# Mutating a minibinder against a bacterial ArsR family regulator

The target is a bacterial transcriptional regulator of the ArsR family. Its binding site is mostly helical, with leucine, methionine and phenylalanine side chains bordered by polar and charged groups.

Target sequence: MFAAMGTESRLRIMQRLLASHPQGLVVGEIQAALGLSGSNLSHHLDKLRIEGLVRVEREGTFLRYRANAAALQQLLAFLYAECCSRSTAVNPRAILKLNK

Starting sequence of the 86-residue minibinder: SEEERRLKESARFVFDLAEEFAKFMMKRAAESSEEDAAERFRDYAEDLAVVRALKEIVDEMEPGSPAFPSLRRFVRRFEEFLEAAA

Here is the predicted structure of the unmutated complex.
């Protein structure tokens, strides 16, 4: 239950950061958008930062969070490789080209 | 089992995140005037289709499914990938 709620919150955070990419959002903006408590939000942001899915930059007294687009692009590449690792003759990104 | 539930939740988060990113990149490609924008859109649309298929497979897994060992290996590889990328 709590793990599922935590996962949803982290996904909502990522959605908001992607929508604002590349500018990202300061912590207060994220909190206002999602209605999360400060400690709950801080917990989720820290997990995302440790996992490399977001980056943080200090802007004076505020912290600005941005989605790590490079890491997310690598996530897609990872999933593509895992999906197609069992078929060396087939490349999903090339399937449309080969069938035409 | 509780492990099976946690594996499905972990995999679902990974797939949901990948889906959101693929959609984001498709939107950027659709708004772009760069020469390769159409190719990038198609590439990310393919990624989205793959991710959605993977989500369906995981969502349909029932307790005791013979697919759980493969899912366990996938989640471990993803965790290792994140550690290396961090």
């Amino acid at each position: 239950m709590f793990a599922a709620m935590g996962t949803e919150s982290r996904l909502r955070i990522m959605q908001r950061l992607l929508a604002s990419h590349p500018q990202g959002l300061v912590v207060g903006e994220i909190q206002a958008a999602l209605g999360l408590s400060g400690s709950n939000l801080s917990h989720h942001l820290d997990k995302l930062r440790i996992e490399g899915l977001v980056r943080v930059e200090r802007e004076g007294t505020f912290l600005r969070y941005r989605a790590n687009a490079a890491a997310l692009q690598q996530l897609l590449a990872f999933l593509y490789a895992e999906c197609c690792s069992r078929s060396t003759a087939v490349n999903p990104r090339a399937i449309l080209k080969l069938n035409k | 089992s509780e492990e099976e539930r946690r594996l499905k939740e972990s995999a679902r988060f990974v797939f949901d995140l990948a889906e959101e990113f693929a959609k984001f990149m498709m939107k950027r490609a659709a708004e772009s005037s760069e020469e390769d924008a159409a190719e990038r859109f198609r590439d990310y649309a393919e990624d989205l289709a793959v991710v959605r298929a993977l989500k369906e497979i995981v969502d349909e897994m029932e307790p005791g499914s013979p697919a759980f060992p493969s899912l366990r290996r996938f989640v471990r590889r993803f965790e290792e990938f994140l550690e290396a990328a961090a």

The binder meets this site with three helices. Every structure and effect described here comes from computational prediction rather than measurement. Each mutant is made from the best design so far and compared with it.

## Phe21Leu

The Phe21Leu mutant looks, in the prediction, like a worse binder than the starting design. In binder helix 1, Phe21 rests against target Leu18, Ala69, Leu72, Gln73 and Leu76. Leucine is also hydrophobic, but it probably cannot cover this patch as a broad ring does. The mutant cannot be placed reliably on the target, so its own contacts are unknown.

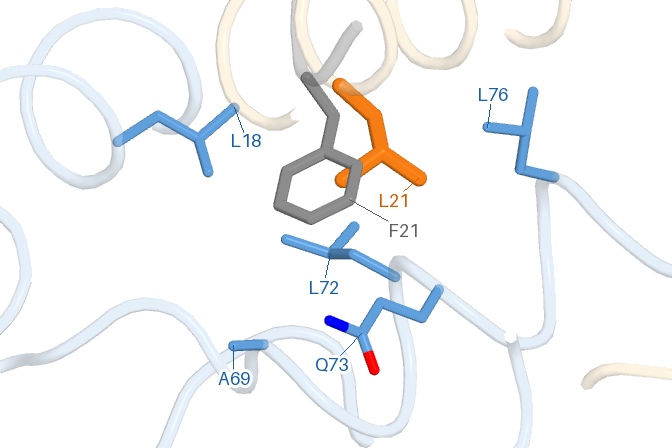
Phe21Leu, with the old side chain in gray, the new one in orange, and target Leu18, Ala69, Leu72, Gln73 and Leu76 in blue. Each close-up shows one of several predicted models, with close polar atoms joined by dashes; the text goes by what most predictions agree on, which may be fewer bonds.

## Leu17Arg, Phe21Leu and Phe74His

Together, Leu17Arg, Phe21Leu and Phe74His are predicted to impair binding severely. Binder Leu17 lies among target Met14, Leu53, Leu72 and Leu75, while Phe74 in helix 3 meets target Phe78, Leu79 and Glu82. No dependable complex emerges. Burying arginine's charge could be costly, but that cannot be separated from the loss of both phenylalanines.

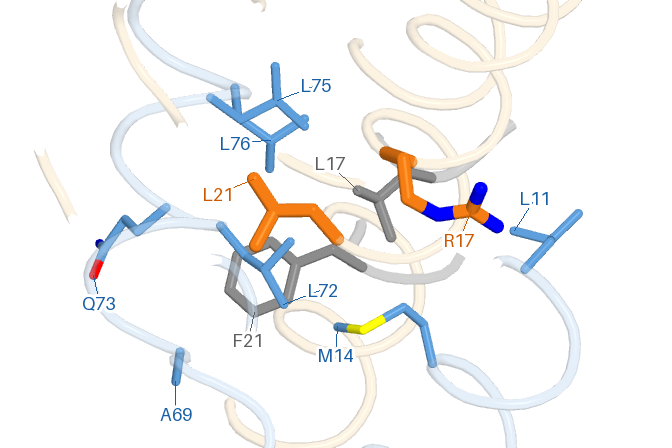
Phe21Leu and Leu17Arg, overlaid on the earlier design's pose near target Leu11, Met14, Leu72, Leu75 and Leu76.

## Phe13Asp, Glu20Phe and Asp47Glu

For Phe13Asp, Glu20Phe and Asp47Glu, the computed verdict is a loss. Binder Phe13 sits against target Thr7, Arg10, Leu11 and Leu53, binder Glu20 hydrogen-bonds to target Gln15, and binder Asp47 grazes target Leu76 and Tyr80. The mutant's placement is uncertain, but giving up the ring or the hydrogen bond could account for the result.

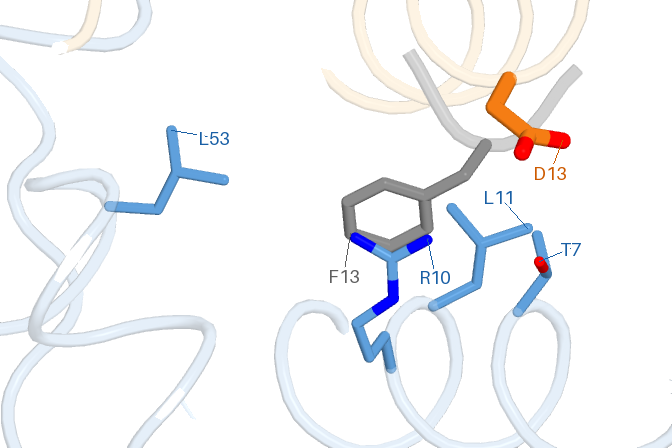
Phe13Asp beside target Thr7, Arg10, Leu11 and Leu53.

## Asp16Leu, Phe21Lys and Val50Ile

For the Asp16Leu, Phe21Lys and Val50Ile mutant, predicted binding deteriorates sharply. Beforehand, binder Asp16 touches target Leu11 and binder Val50 touches target Cys83; afterward, no contacts can be trusted. Lysine brings a charge to the largely nonpolar patch under binder Phe21, making it a plausible cause, though the other mutations may contribute.

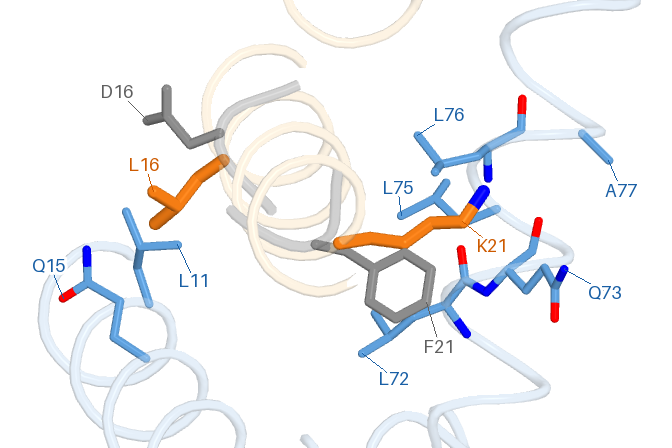
Phe21Lys and Asp16Leu, superimposed on the earlier design's pose near target Leu11, Gln15, Leu72, Gln73 and Leu76.

## Asp47Val

Introduced into the binder, Asp47Val leaves the predicted affinity about the same. This helix 2 position trades glancing contact with target Leu76 and Tyr80 for packing against target Ile95, while binder Phe81 loses contact with target Leu75. The two changes may offset each other, and the starting design is kept.

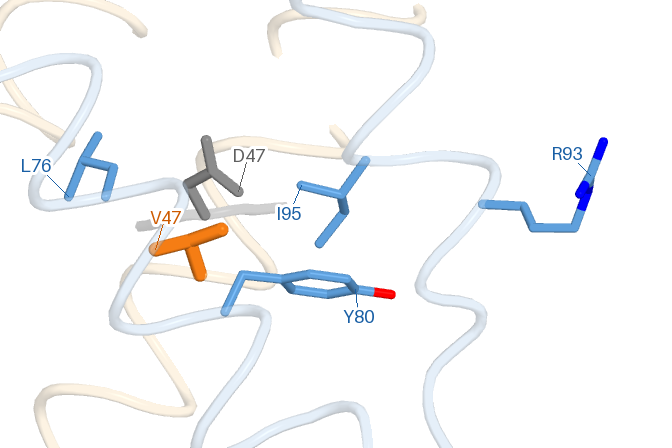
Asp47Val with target Leu76, Tyr80, Arg93 and Ile95.

## Leu17Pro, Ala18Lys and Glu46Trp

When Leu17Pro, Ala18Lys and Glu46Trp are introduced, the modelled complex is much weaker. In the starting design, Leu17 occupies its hydrophobic pocket, Ala18 touches target Leu75, and Glu46 lies against target Arg93. Proline tends to disrupt helices, and both lysine and tryptophan add bulk. With no credible arrangement for the mutant, any of these could be responsible.

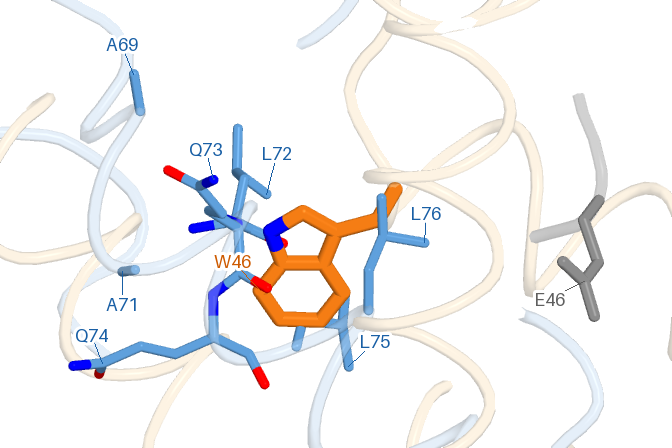
Glu46Trp, with the mutant laid over the earlier design's pose and target Ala69, Leu72, Gln73, Leu75 and Leu76 drawn.

## Phe13Ile

The Phe13Ile mutant is predicted to be a worse binder than the best design so far. It has no well-defined position on the target. Isoleucine preserves hydrophobicity, so the result suggests that the surface formed by target Thr7, Arg10, Leu11 and Leu53 also needs the reach or flat face of phenylalanine.

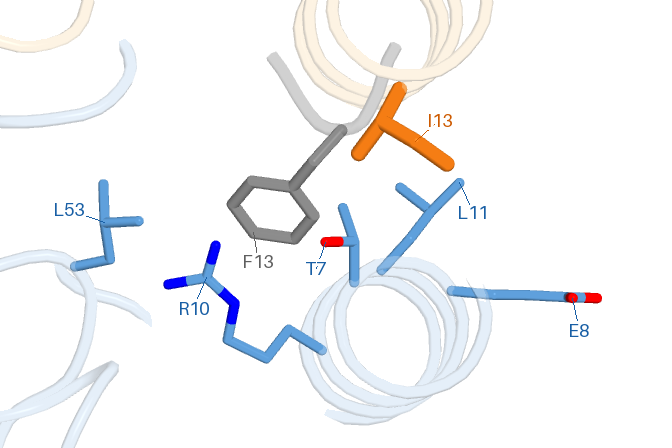
Phe13Ile among target Thr7, Glu8, Arg10, Leu11 and Leu53.

## Leu17Phe

Leu17Phe is expected to impair binding. The original leucine already reaches target Met14, Leu53, Leu72 and Leu75, and a rigid ring may be more than that space can accept. Crowding remains an inference, because the mutant's bound geometry is unresolved.

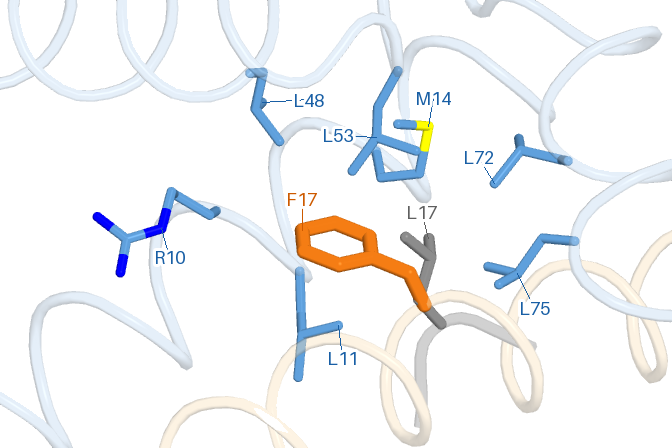
Leu17Phe surrounded by target Leu11, Met14, Leu48, Leu53, Leu72 and Leu75.

## Val14Glu, Phe24Val and Asp47Trp

The predicted verdict on Val14Glu, Phe24Val and Asp47Trp is a loss. Binder Val14 originally contacts target Leu79, and binder Phe24 covers target Leu18 and His21. The mutations put a charge near a leucine, remove an aromatic ring and add a large side chain to helix 2. No reliable structure shows which matters most.

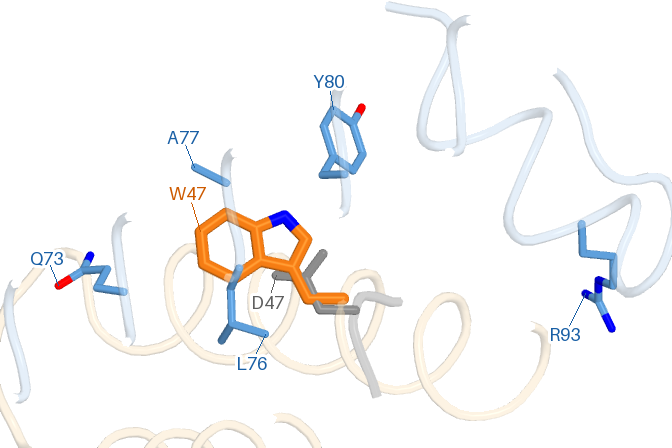
Asp47Trp near target Gln73, Leu76, Ala77, Tyr80 and Arg93.

## Leu17Gln, Asp47Trp and Phe78Ile

With Leu17Gln, Asp47Trp and Phe78Ile, computed binding deteriorates greatly. Binder Phe78, in helix 3, starts out against target Leu75 and the target's own Phe78. The new contacts cannot be established. Glutamine at binder position 17 may lack hydrogen-bond partners in its nonpolar surroundings, but this combination cannot assess any one mutation.

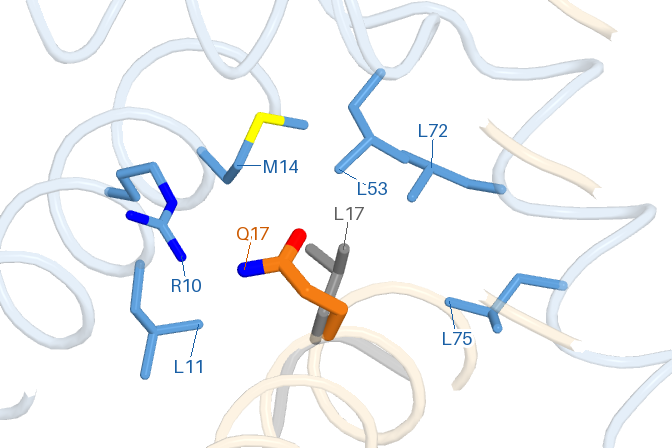
Leu17Gln, mapped onto the earlier design's pose beside target Met14, Leu53, Leu72 and Leu75.

## Phe21Leu, Phe24Thr and Tyr44Thr

Introduced together, Phe21Leu, Phe24Thr and Tyr44Thr compromise the predicted affinity. They remove binder rings from around target Leu18, His21 and Leu76, including the tyrosine that hydrogen-bonds to target Gln73. How the smaller replacements sit is unclear. Since Phe21Leu is unfavorable alone, the result does not establish a cost for either threonine.

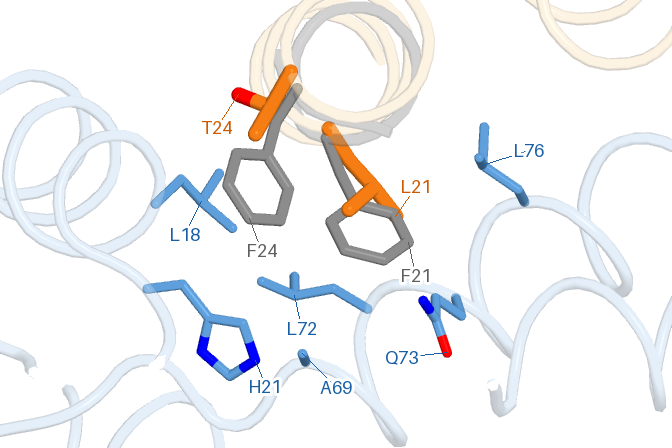
Phe21Leu and Phe24Thr with target Leu18, His21, Ala69, Leu72, Gln73 and Leu76.

## Glu9Val

When Glu9Val is introduced, the modelled complex is about as tight as before. In helix 1, glutamate only brushes target Ala3 and Ala4, whereas valine settles against Ala4. Meanwhile, binder Phe13 loses target Leu53 and binder Val50 loses target Cys83. The local contact brings no net benefit, and the starting design remains the best design so far.

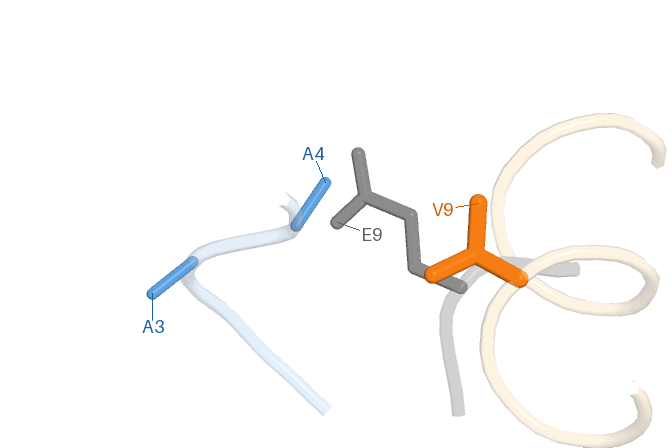
Glu9Val next to target Ala3 and Ala4.

## Glu46Asp

The Glu46Asp mutant looks like neither a better nor a worse binder in the prediction. Aspartate keeps the charge but is one methylene shorter, and it gives up the contact with target Arg93 without finding a stable alternative. That contact apparently contributes little, and the mutation is not retained.

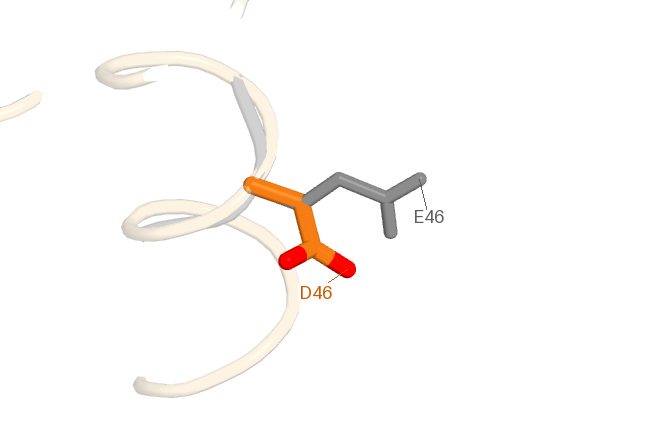
Glu46Asp, with the old binder overlaid on the new pose and no target residue near enough to draw.

## Leu17Val

Leu17Val is predicted to improve binding. Where leucine presses against target Met14, Leu53, Leu72 and Leu75, valine only skims target Leu11, Met14 and Leu72. Elsewhere, binder Val50 gains contact with target Tyr80, and binder Val14 loses target Leu79.

Taken with Leu17Phe, this suggests that room is limited here, and that a smaller nonpolar residue lets the helices seat more comfortably. This mutant becomes the best design so far.

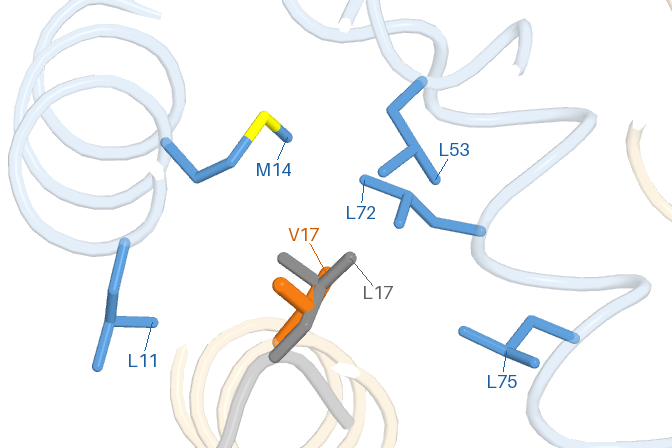
Leu17Val among target Leu11, Met14, Leu53, Leu72 and Leu75.

## Phe13Asp, Asp16Tyr and Ala18Val

For Phe13Asp, Asp16Tyr and Ala18Val, the computed verdict is a large loss. Binder Phe13 and Asp16 both lean on target Leu11 beforehand, while binder Ala18 lightly touches target Leu75, Leu76 and Leu79. The mutant finds no convincing placement. The result fits the earlier sensitivity of binder position 13, although added bulk at the other positions may also hurt.

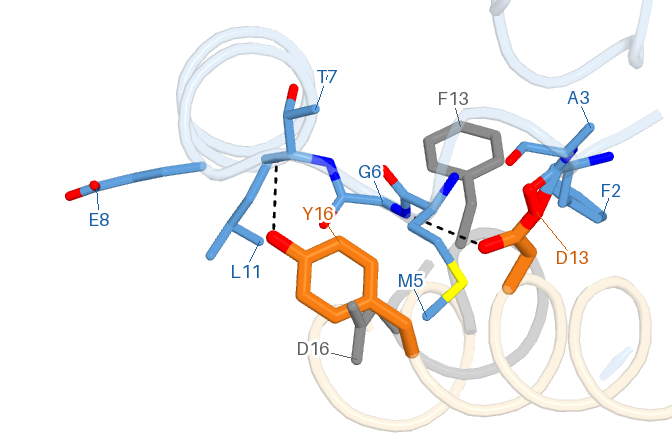
Phe13Asp and Asp16Tyr near target Phe2, Ala3, Met5, Thr7, Glu8 and Leu11.

## Phe78Ile

For the Phe78Ile mutant, predicted binding improves greatly. In the Leu17Val design, the binder's ring rests on target Phe78, whereas isoleucine engages both target Phe78 and Leu79. In helix 2, binder Ile57 now meets target Arg93, and binder Glu60 forms a salt bridge with that arginine. The more compact side chain may allow a closer fit across both helices.

The same mutation appeared in a much poorer mutant alongside Leu17Gln and Asp47Trp, so a combination says little about each of its parts. Phe78Ile is carried forward with Leu17Val.

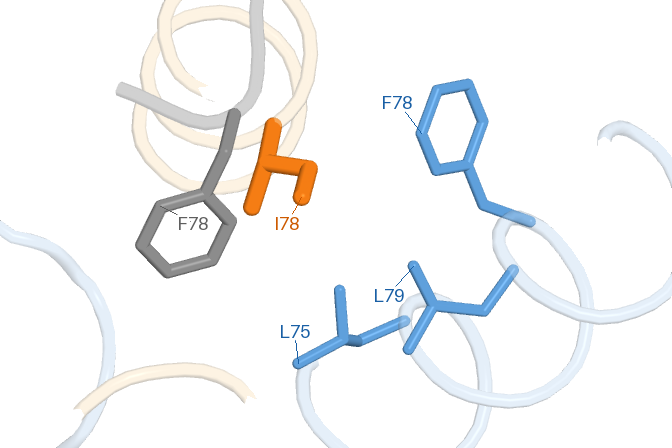
Binder Phe78Ile against target Leu75, Phe78 and Leu79.

## Val14Tyr, Phe81Lys and Glu83Arg

Introduced into the binder, Val14Tyr, Phe81Lys and Glu83Arg improve the predicted affinity. Val14 grazes target Leu75, and tyrosine extends that light touch to target Glu51 and Leu53. Lysine at binder position 81 keeps the contact with target Phe78 but loses Gln74. Arginine at binder position 83 brushes target Ile50 and Glu51, replacing a glutamate near Glu51, which may ease charge repulsion.

Binder Ala18, Tyr44 and Ala67 also gain packing against target Leu75, Gln73 and Leu98, respectively. No single mutation can be credited, and all three are kept.

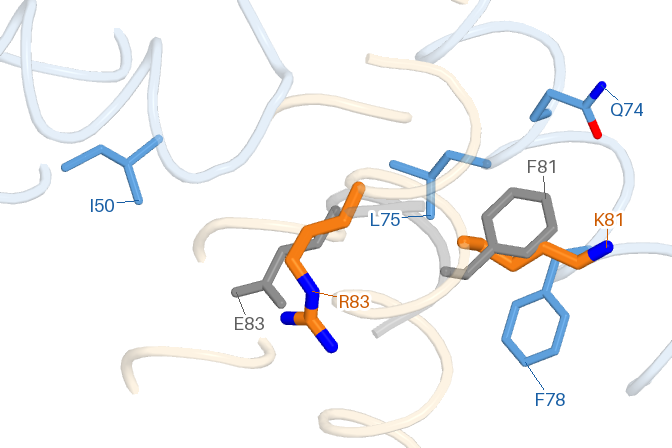
Phe81Lys and Glu83Arg with target Ile50, Gln74, Leu75 and Phe78.

## Ile57Gln

When Ile57Gln is introduced, the complex is predicted to be about equally tight. Isoleucine lies against target Pro92, Arg93 and Leu96, while glutamine contacts target Leu98. Binder Val50 and Ala53 lose target Val90 and Pro92, and binder Glu60 loses its salt bridge. The contacts do not explain why this costs so little. Ile57 stays.

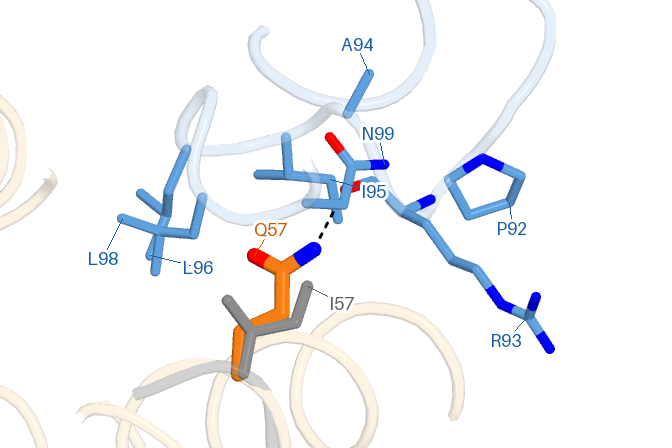
Ile57Gln near target Pro92, Arg93, Ile95, Leu96 and Leu98.

## The best design overall

The best design carries Val14Tyr, Leu17Val, Phe78Ile, Phe81Lys and Glu83Arg. It is predicted to bind far better than the starting design, and its interface is modelled with confidence.

Final sequence: SEEERRLKESARFYFDVAEEFAKFMMKRAAESSEEDAAERFRDYAEDLAVVRALKEIVDEMEPGSPAFPSLRRFVRRIEEKLRAAA

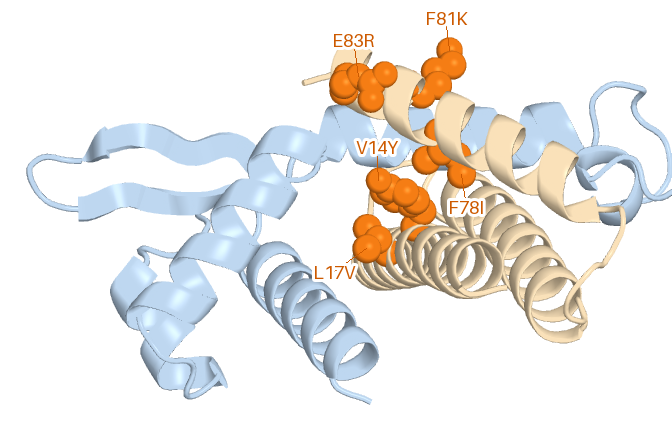
The whole final complex, with the target in pale blue, the binder in pale orange and the side chains that differ from the start as orange spheres.

## What this target wants from a binder

The predictions favor aromatic anchors at binder positions 13 and 21, the first against target Leu11 and Leu53, the second against target Leu18, Leu72 and Leu76. Between them, position 17 does best with a small hydrophobic residue, valine, beside target Met14.

On helix 3, they favor isoleucine over phenylalanine at position 78, where it joins binder Phe74 against target Phe78 and Leu79. Binder Tyr14, Lys81 and Arg83 are supported only as a set. Binder Tyr44 and Arg77 supply polar links to target Gln73 and Glu82, though neither is tested alone. Binder positions 9, 46, 47 and 57 each tolerate a substitution without clear gain.

The predictions argue against replacing either aromatic anchor or putting a bulky ring at position 17. Less directly, the combined mutants also discourage charge at binder positions 13, 17 and 21, and glutamine or proline at position 17.